The target, a TfoX N-terminal domain-containing protein from Nocardiaceae (possibly just one domain of it): MAYDELLADRIRDALRDQESLREQKMFGGLAFMVRDRMVVCVGTENRALLVRVDGVREPEYLQLDGAHHAVMGKGRSMGEGWITVDAEALTSEQALQFWVGAALEHHADT

The starting design, an 84-residue minibinder: HITIKEIEEDPDLSDEAIYLLMNLDYLEMKIYSFTEEDGILRVIVQPSGEPEPFEVQFEFADNGTVYMRVDGDDDEVYEVDVEN

The site lay mainly on the target's strands and loops, where hydrophobic M26, F27, M38, M72, M78 and W82 were bordered by basic R37, R52, K74 and R76. The binder met it with its second helix, its third and fourth strands, and several loops. All structures and outcomes here were predicted by computation, and none came from an experiment.

## Variant 1: M29Y+F58I

M29Y+F58I weakened predicted binding relative to the starting design. In the loop after helix 2, tyrosine kept methionine's contacts with target M72 and M78. On strand 3, F58 had rested against target F27, whereas the shorter isoleucine found no steady partner. Losing that aromatic pairing was a plausible cause, though the tyrosine could also have contributed.

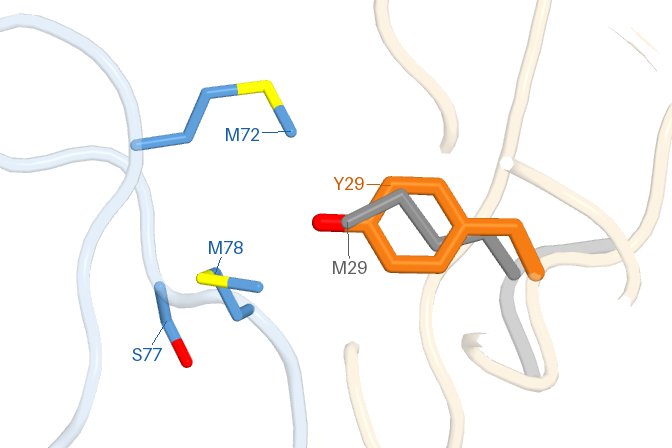
M29Y beside target M72, S77 and M78, with the old side chain gray, the new one orange and target residues blue. Dashes in these pictures mark polar contacts in a single prediction; the text follows the consensus of the predictions, so the two can differ.

## Variant 2: V70W+E76D

V70W+E76D was also expected to hurt. V70, on strand 4, had nestled against target M72, G73 and R76, and tryptophan lost the G73 contact. The loop aspartate stayed on target K74, adding a hydrogen bond to its backbone and a contact with G73. Tryptophan may have been too bulky, but the pair left the cause open.

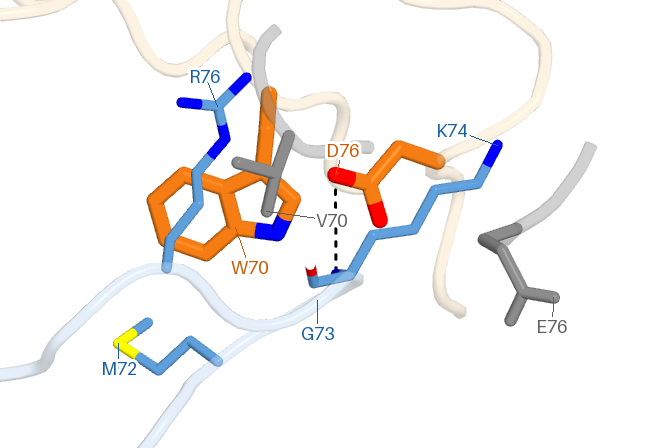
V70W+E76D with target M72, G73, K74 and R76.

## Variant 3: N23G+Y78Q

With N23G+Y78Q, predicted binding was stronger, and this became the running best. N23, in helix 2, had lain against target M26 and F27, which glycine only grazed. At loop position 78, tyrosine's contact with target G73 gave way to a glutamine hydrogen bond to the target F27 backbone. Binder D75 also gained a salt bridge to target K74. Glycine usually costs helix stability, but here it may have made room for the target loop. Neither change was tested alone.

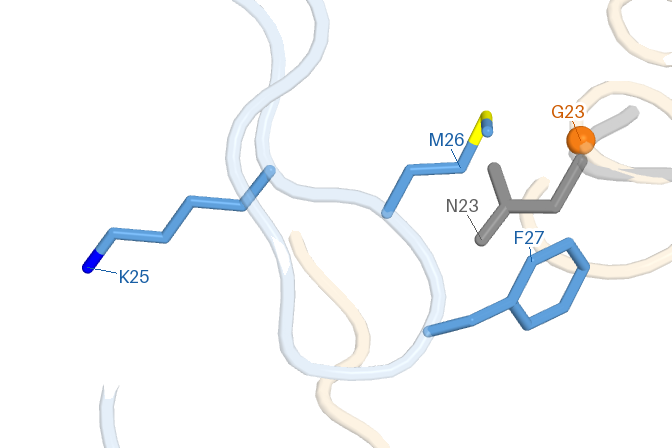
N23G next to target K25, M26 and F27.

## Variant 4: G23I+M68N

G23I+M68N made predicted binding much weaker than in the new running best. Isoleucine restored packing against target M26 and F27, yet binder L24 and Y26 lost their contacts with F27 and M26, respectively. On strand 4, asparagine gave up methionine's contact with target M72. Crowding at the helix, a polar group in a greasy patch, or both could have explained it.

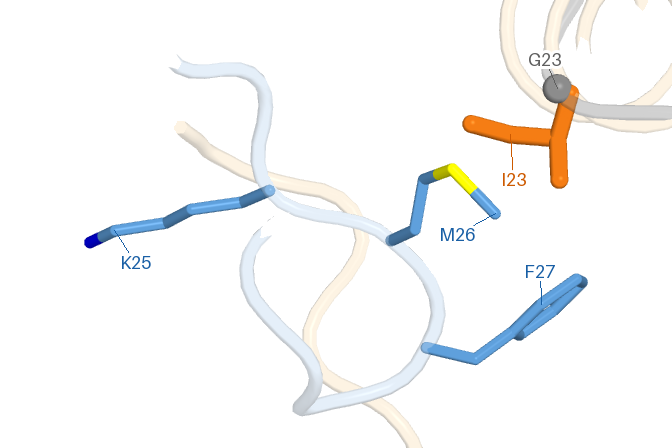
G23I facing target K25, M26 and F27.

## Variant 5: Y19W+S48L

Y19W+S48L left predicted binding about the same and was not kept. In helix 2, tyrosine's hydrogen bond to the target K25 backbone was exchanged for tryptophan packing against target Q24. Loop residue 48 retained its backbone hydrogen bond with target E80, and leucine added packing there without evident net benefit.

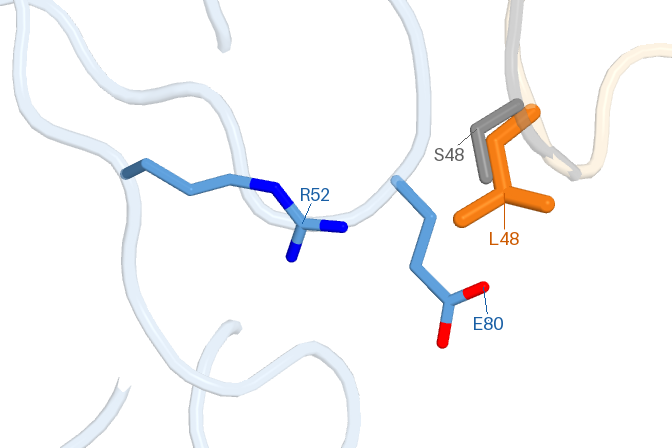
S48L near target R52 and E80.

## Variant 6: F54L+Q78P

Predicted binding fell with F54L+Q78P. F54, on strand 3, had touched target M72 and R76, but leucine reached only M72. Proline, which cannot donate a hydrogen bond, lost glutamine's link to the target F27 backbone. Either loss could have mattered, as could proline's constraint on the loop.

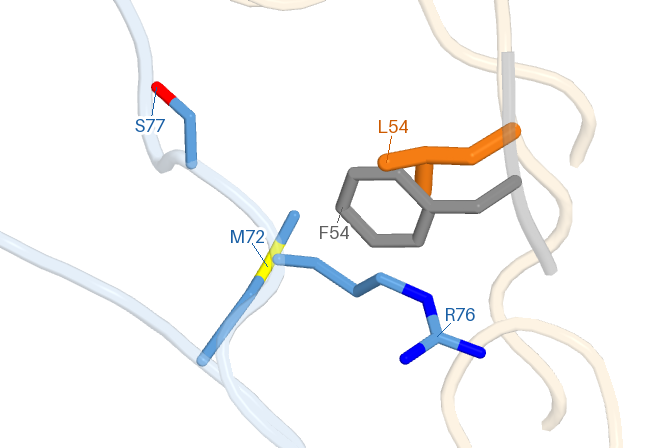
F54L with target M72, R76 and S77.

## Variant 7: S48P

S48P made little difference to predicted binding, so serine stayed. The hydrogen bond to target E80 survived and proline touched target G79, while binder M29 lost target M72. Because the bond joined two backbones, it probably depended little on the side chain, as leucine had also suggested.

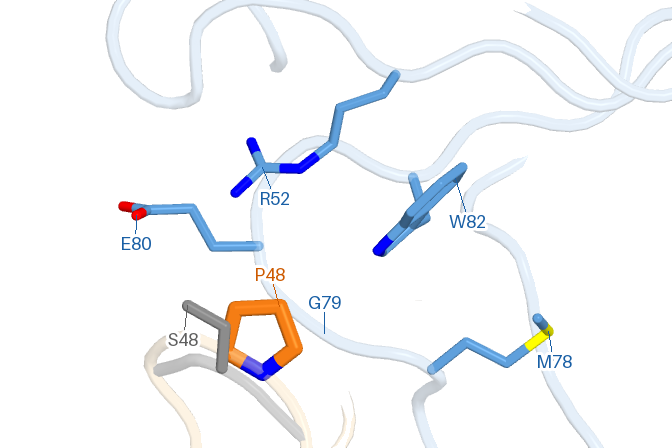
S48P among target R52, M78, G79, E80 and W82.

## Variant 8: E50Y

E50Y was predicted to be roughly neutral and was set aside. The loop glutamate had touched and hydrogen-bonded to target S77, while tyrosine lay against target S77 and G79 without the bond. Either that bond was worth little or the ring's packing made up for it.

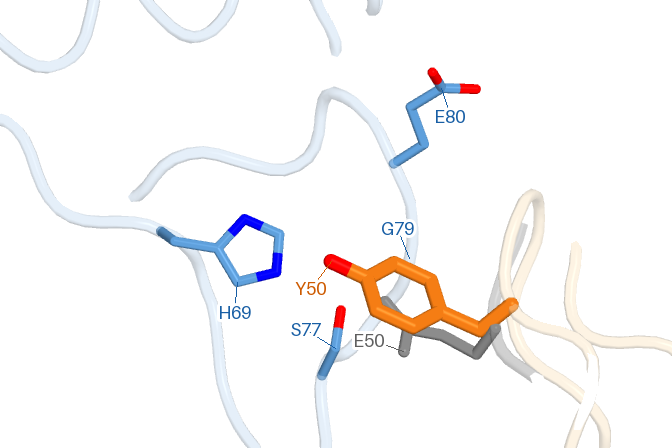
E50Y alongside target H69, S77, G79 and E80.

## Variant 9: F58I

F58I alone gave weaker predicted binding. As in variant 1, the contact with target F27 disappeared, this time with no other contact gained or lost. Hydrophobicity alone seemed insufficient here, perhaps because isoleucine lacks the reach and flat face of a ring.

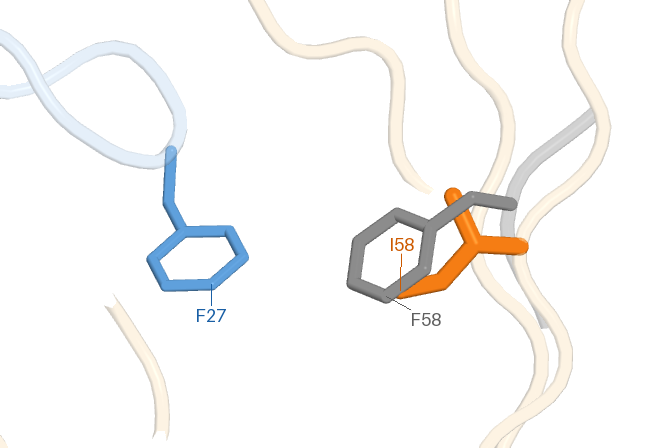
F58I opposite target F27.

## Variant 10: L20K

L20K was expected to hurt badly. Leucine in helix 2 had packed against target F27, and with lysine the binder could not be placed reliably, so there were no new contacts to interpret. A likely reason was the cost of burying a charge among nonpolar side chains.

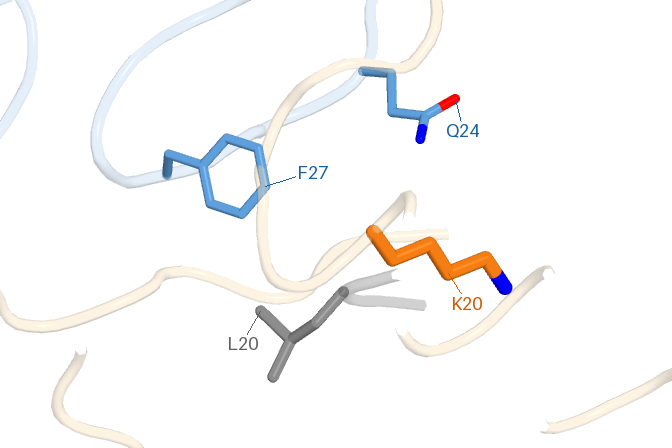
L20K laid onto the earlier design's pose, with target Q24 and F27.

## Variant 11: D71E+D81T

The loop changes D71E+D81T reduced predicted binding. Glutamate kept the negative charge, but the salt bridge to target R76 was replaced by a backbone hydrogen bond. Threonine settled against target G28, which aspartate had only brushed. Binder D73 also lost its salt bridge to target K74, so poorer charge pairing may have outweighed the added packing.

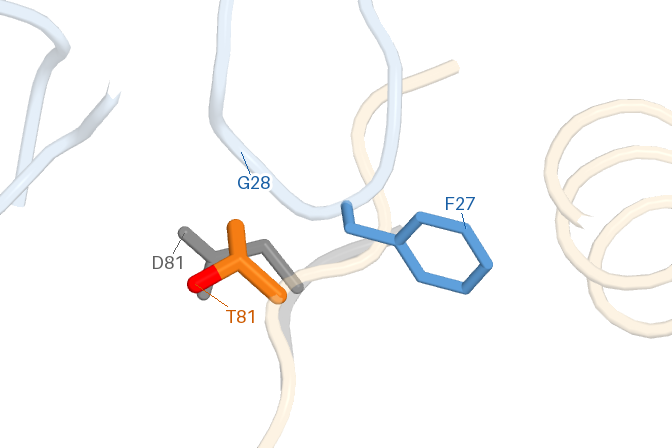
D81T near target F27 and G28, with the old binder laid onto the new pose.

## Variant 12: F58M

F58M lowered predicted binding. Although longer and more flexible than isoleucine, methionine likewise failed to hold the contact with target F27. Two nonaromatic replacements with the same result pointed to a preference for the phenyl ring.

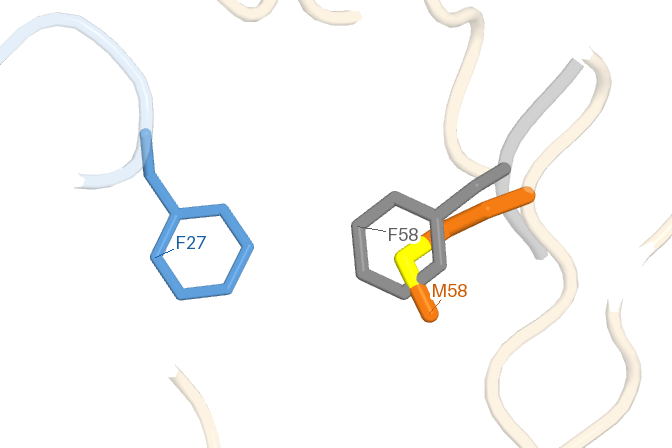
F58M shown with target F27.

## Variant 13: E28Q+Q78R

Predicted binding held roughly level with E28Q+Q78R, which was not adopted. E28, just after helix 2, had formed a salt bridge with target R52 and touched target W82, while glutamine made only a hydrogen bond to R52. Arginine at 78 lost the bond to the target F27 backbone. New hydrogen bonds from binder Y19 to that backbone and from binder S48 to target R52 may have compensated.

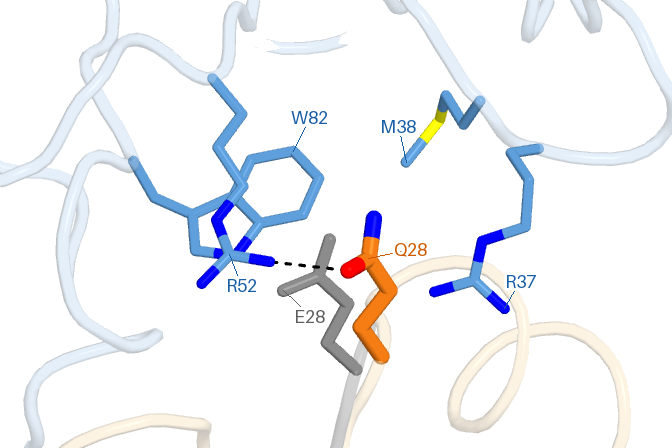
E28Q beside target R37, M38, R52 and W82.

## Variant 14: E76D

On its own, E76D had no clear effect on predicted binding and was not kept. Aspartate preserved the contacts with target G73 and K74 and bonded to the K74 backbone, while binder D73 and D75 lost their salt bridges to that lysine. This made V70W the likelier problem in variant 2, although the background design differed.

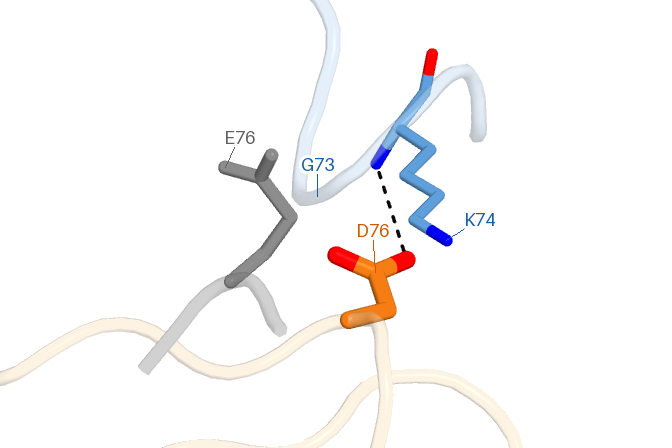
E76D against target G73 and K74.

## Variant 15: E28K+E50K

E28K+E50K sharply weakened predicted binding. The glutamates had engaged target R52, W82 and S77, and no trustworthy pose emerged for the double lysine variant. Repulsion from the basic site, especially between binder K28 and target R52, was a reasonable inference, though the two charge reversals were not separated.

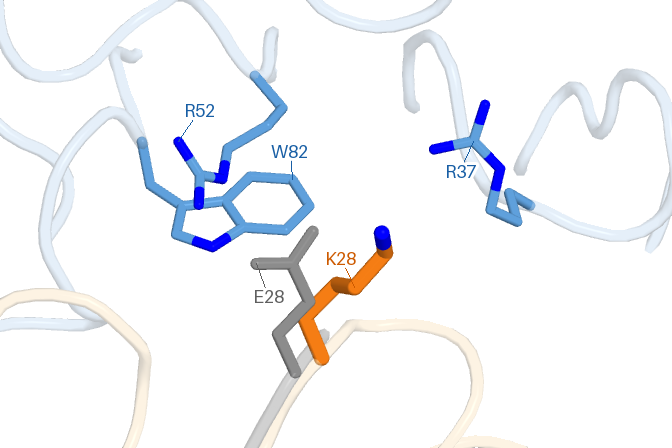
E28K laid onto the earlier design's pose, with target R37, R52 and W82.

## Variant 16: E28N+V70N

Predicted binding was far weaker with E28N+V70N. Asparagine at 28 made only a hydrogen bond to target R52, much as glutamine had. At 70, asparagine bonded to the target M72 backbone and still touched R76, but lost valine's packing against M72 and G73. Both salt bridges to target K74 also vanished. The earlier tolerance of E28Q cast suspicion on V70N without proving it responsible.

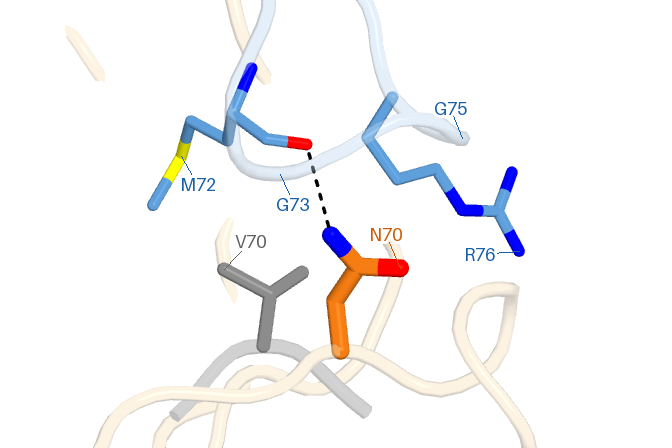
V70N with target M72, G73, G75 and R76.

## Variant 17: L20F

L20F was expected to hurt binding. Phenylalanine touched target F27 as leucine had, while target M72 lost its contact with binder M29 and gained one with binder V56. These contacts did not clearly explain the decline, though the larger ring may have shifted helix 2.

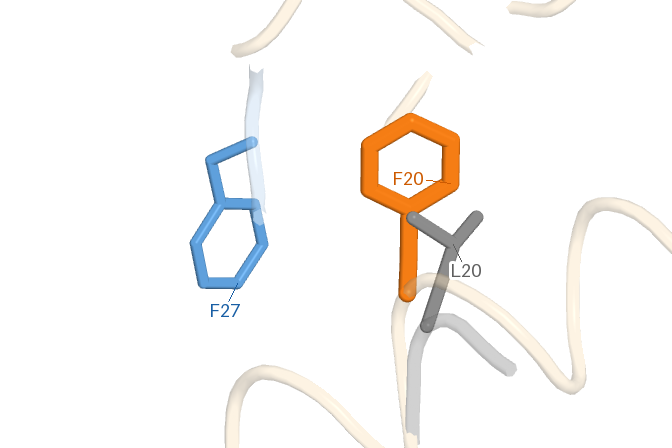
L20F next to target F27.

## Variant 18: E50Q+F54Q

E50Q+F54Q caused a large drop in predicted binding. E50 had bonded to target S77 and F54 had covered target M72 and R76, but the new complex was too uncertain to read. Since position 50 had tolerated tyrosine, the likelier cause was replacing the ring at 54, which suits methionine and arginine neighbors, with a polar amide.

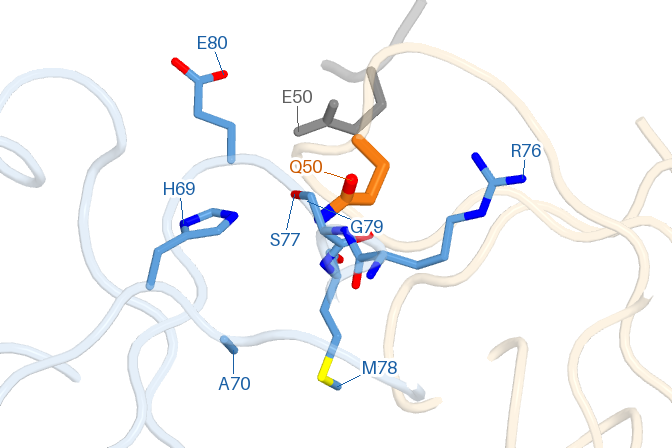
E50Q laid onto the earlier design's pose, near target H69, R76, S77, M78 and E80.

## Variant 19: Y26Q

Y26Q strengthened predicted binding and became the running best. In helix 2, tyrosine had hydrogen-bonded to target R22 and touched target Q24, M26 and M33. Glutamine kept M26 and M33, reached target R37, and formed hydrogen bonds to the backbones of target D36 and M38. Its amide can both donate and accept, which probably suited those backbone groups. Binder D81 also gained contact with target K25, and binder N84 with target E23 and Q24.

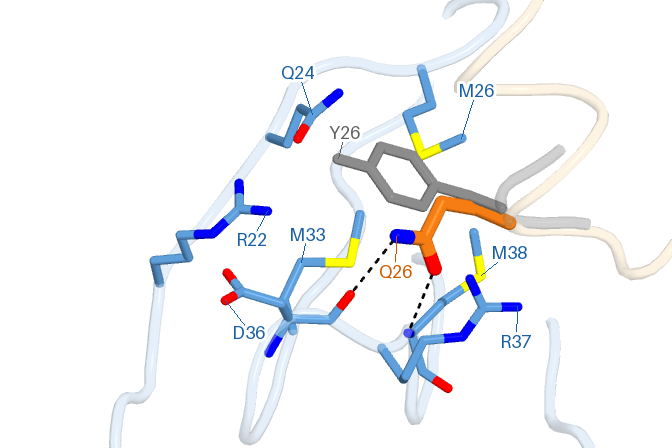
Y26Q among target R22, Q24, M26, M33, D36, R37 and M38.

## The overall best

The best design carried N23G+Y26Q+Y78Q, with a confidently modelled interface and far stronger predicted binding than the start.

Its sequence: HITIKEIEEDPDLSDEAIYLLMGLDQLEMKIYSFTEEDGILRVIVQPSGEPEPFEVQFEFADNGTVYMRVDGDDDEVQEVDVEN

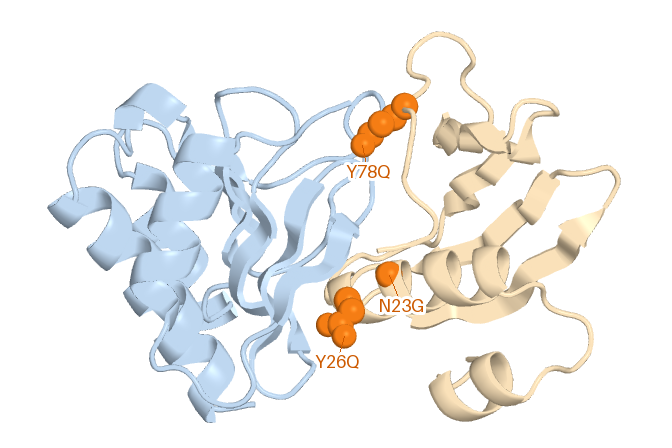
The whole final complex, with the target pale blue, the binder pale orange and the side chains that differ from the start as orange spheres.

## What this target wants from a binder

The predictions favored closely fitted hydrophobic contacts at two places. Near target F27, single changes supported binder F58 over isoleucine or methionine, and binder L20 over phenylalanine or especially lysine, even though L20 was not among the final direct contacts. At target M72 and R76, paired changes suggested an aromatic residue at binder position 54 and a compact nonpolar one at 70. Binder L27 touched target F27, M38, M78 and W82 but was never varied.

Around that core, the predictions favored glutamine at binder position 26 for bonding to the target backbone, and glycine at 23 combined with glutamine at 78. Binder E28, D71, D73 and D75 complemented the target's basic residues, though some of their salt bridges could be traded for hydrogen bonds. Binder positions 19, 48, 50 and 76 each tolerated some substitution without gain.

The designs to avoid, by these predictions, were those that put charged or polar groups into the hydrophobic contacts, added bulk at binder positions 20, 23 or 70, or presented lysines to this already basic site.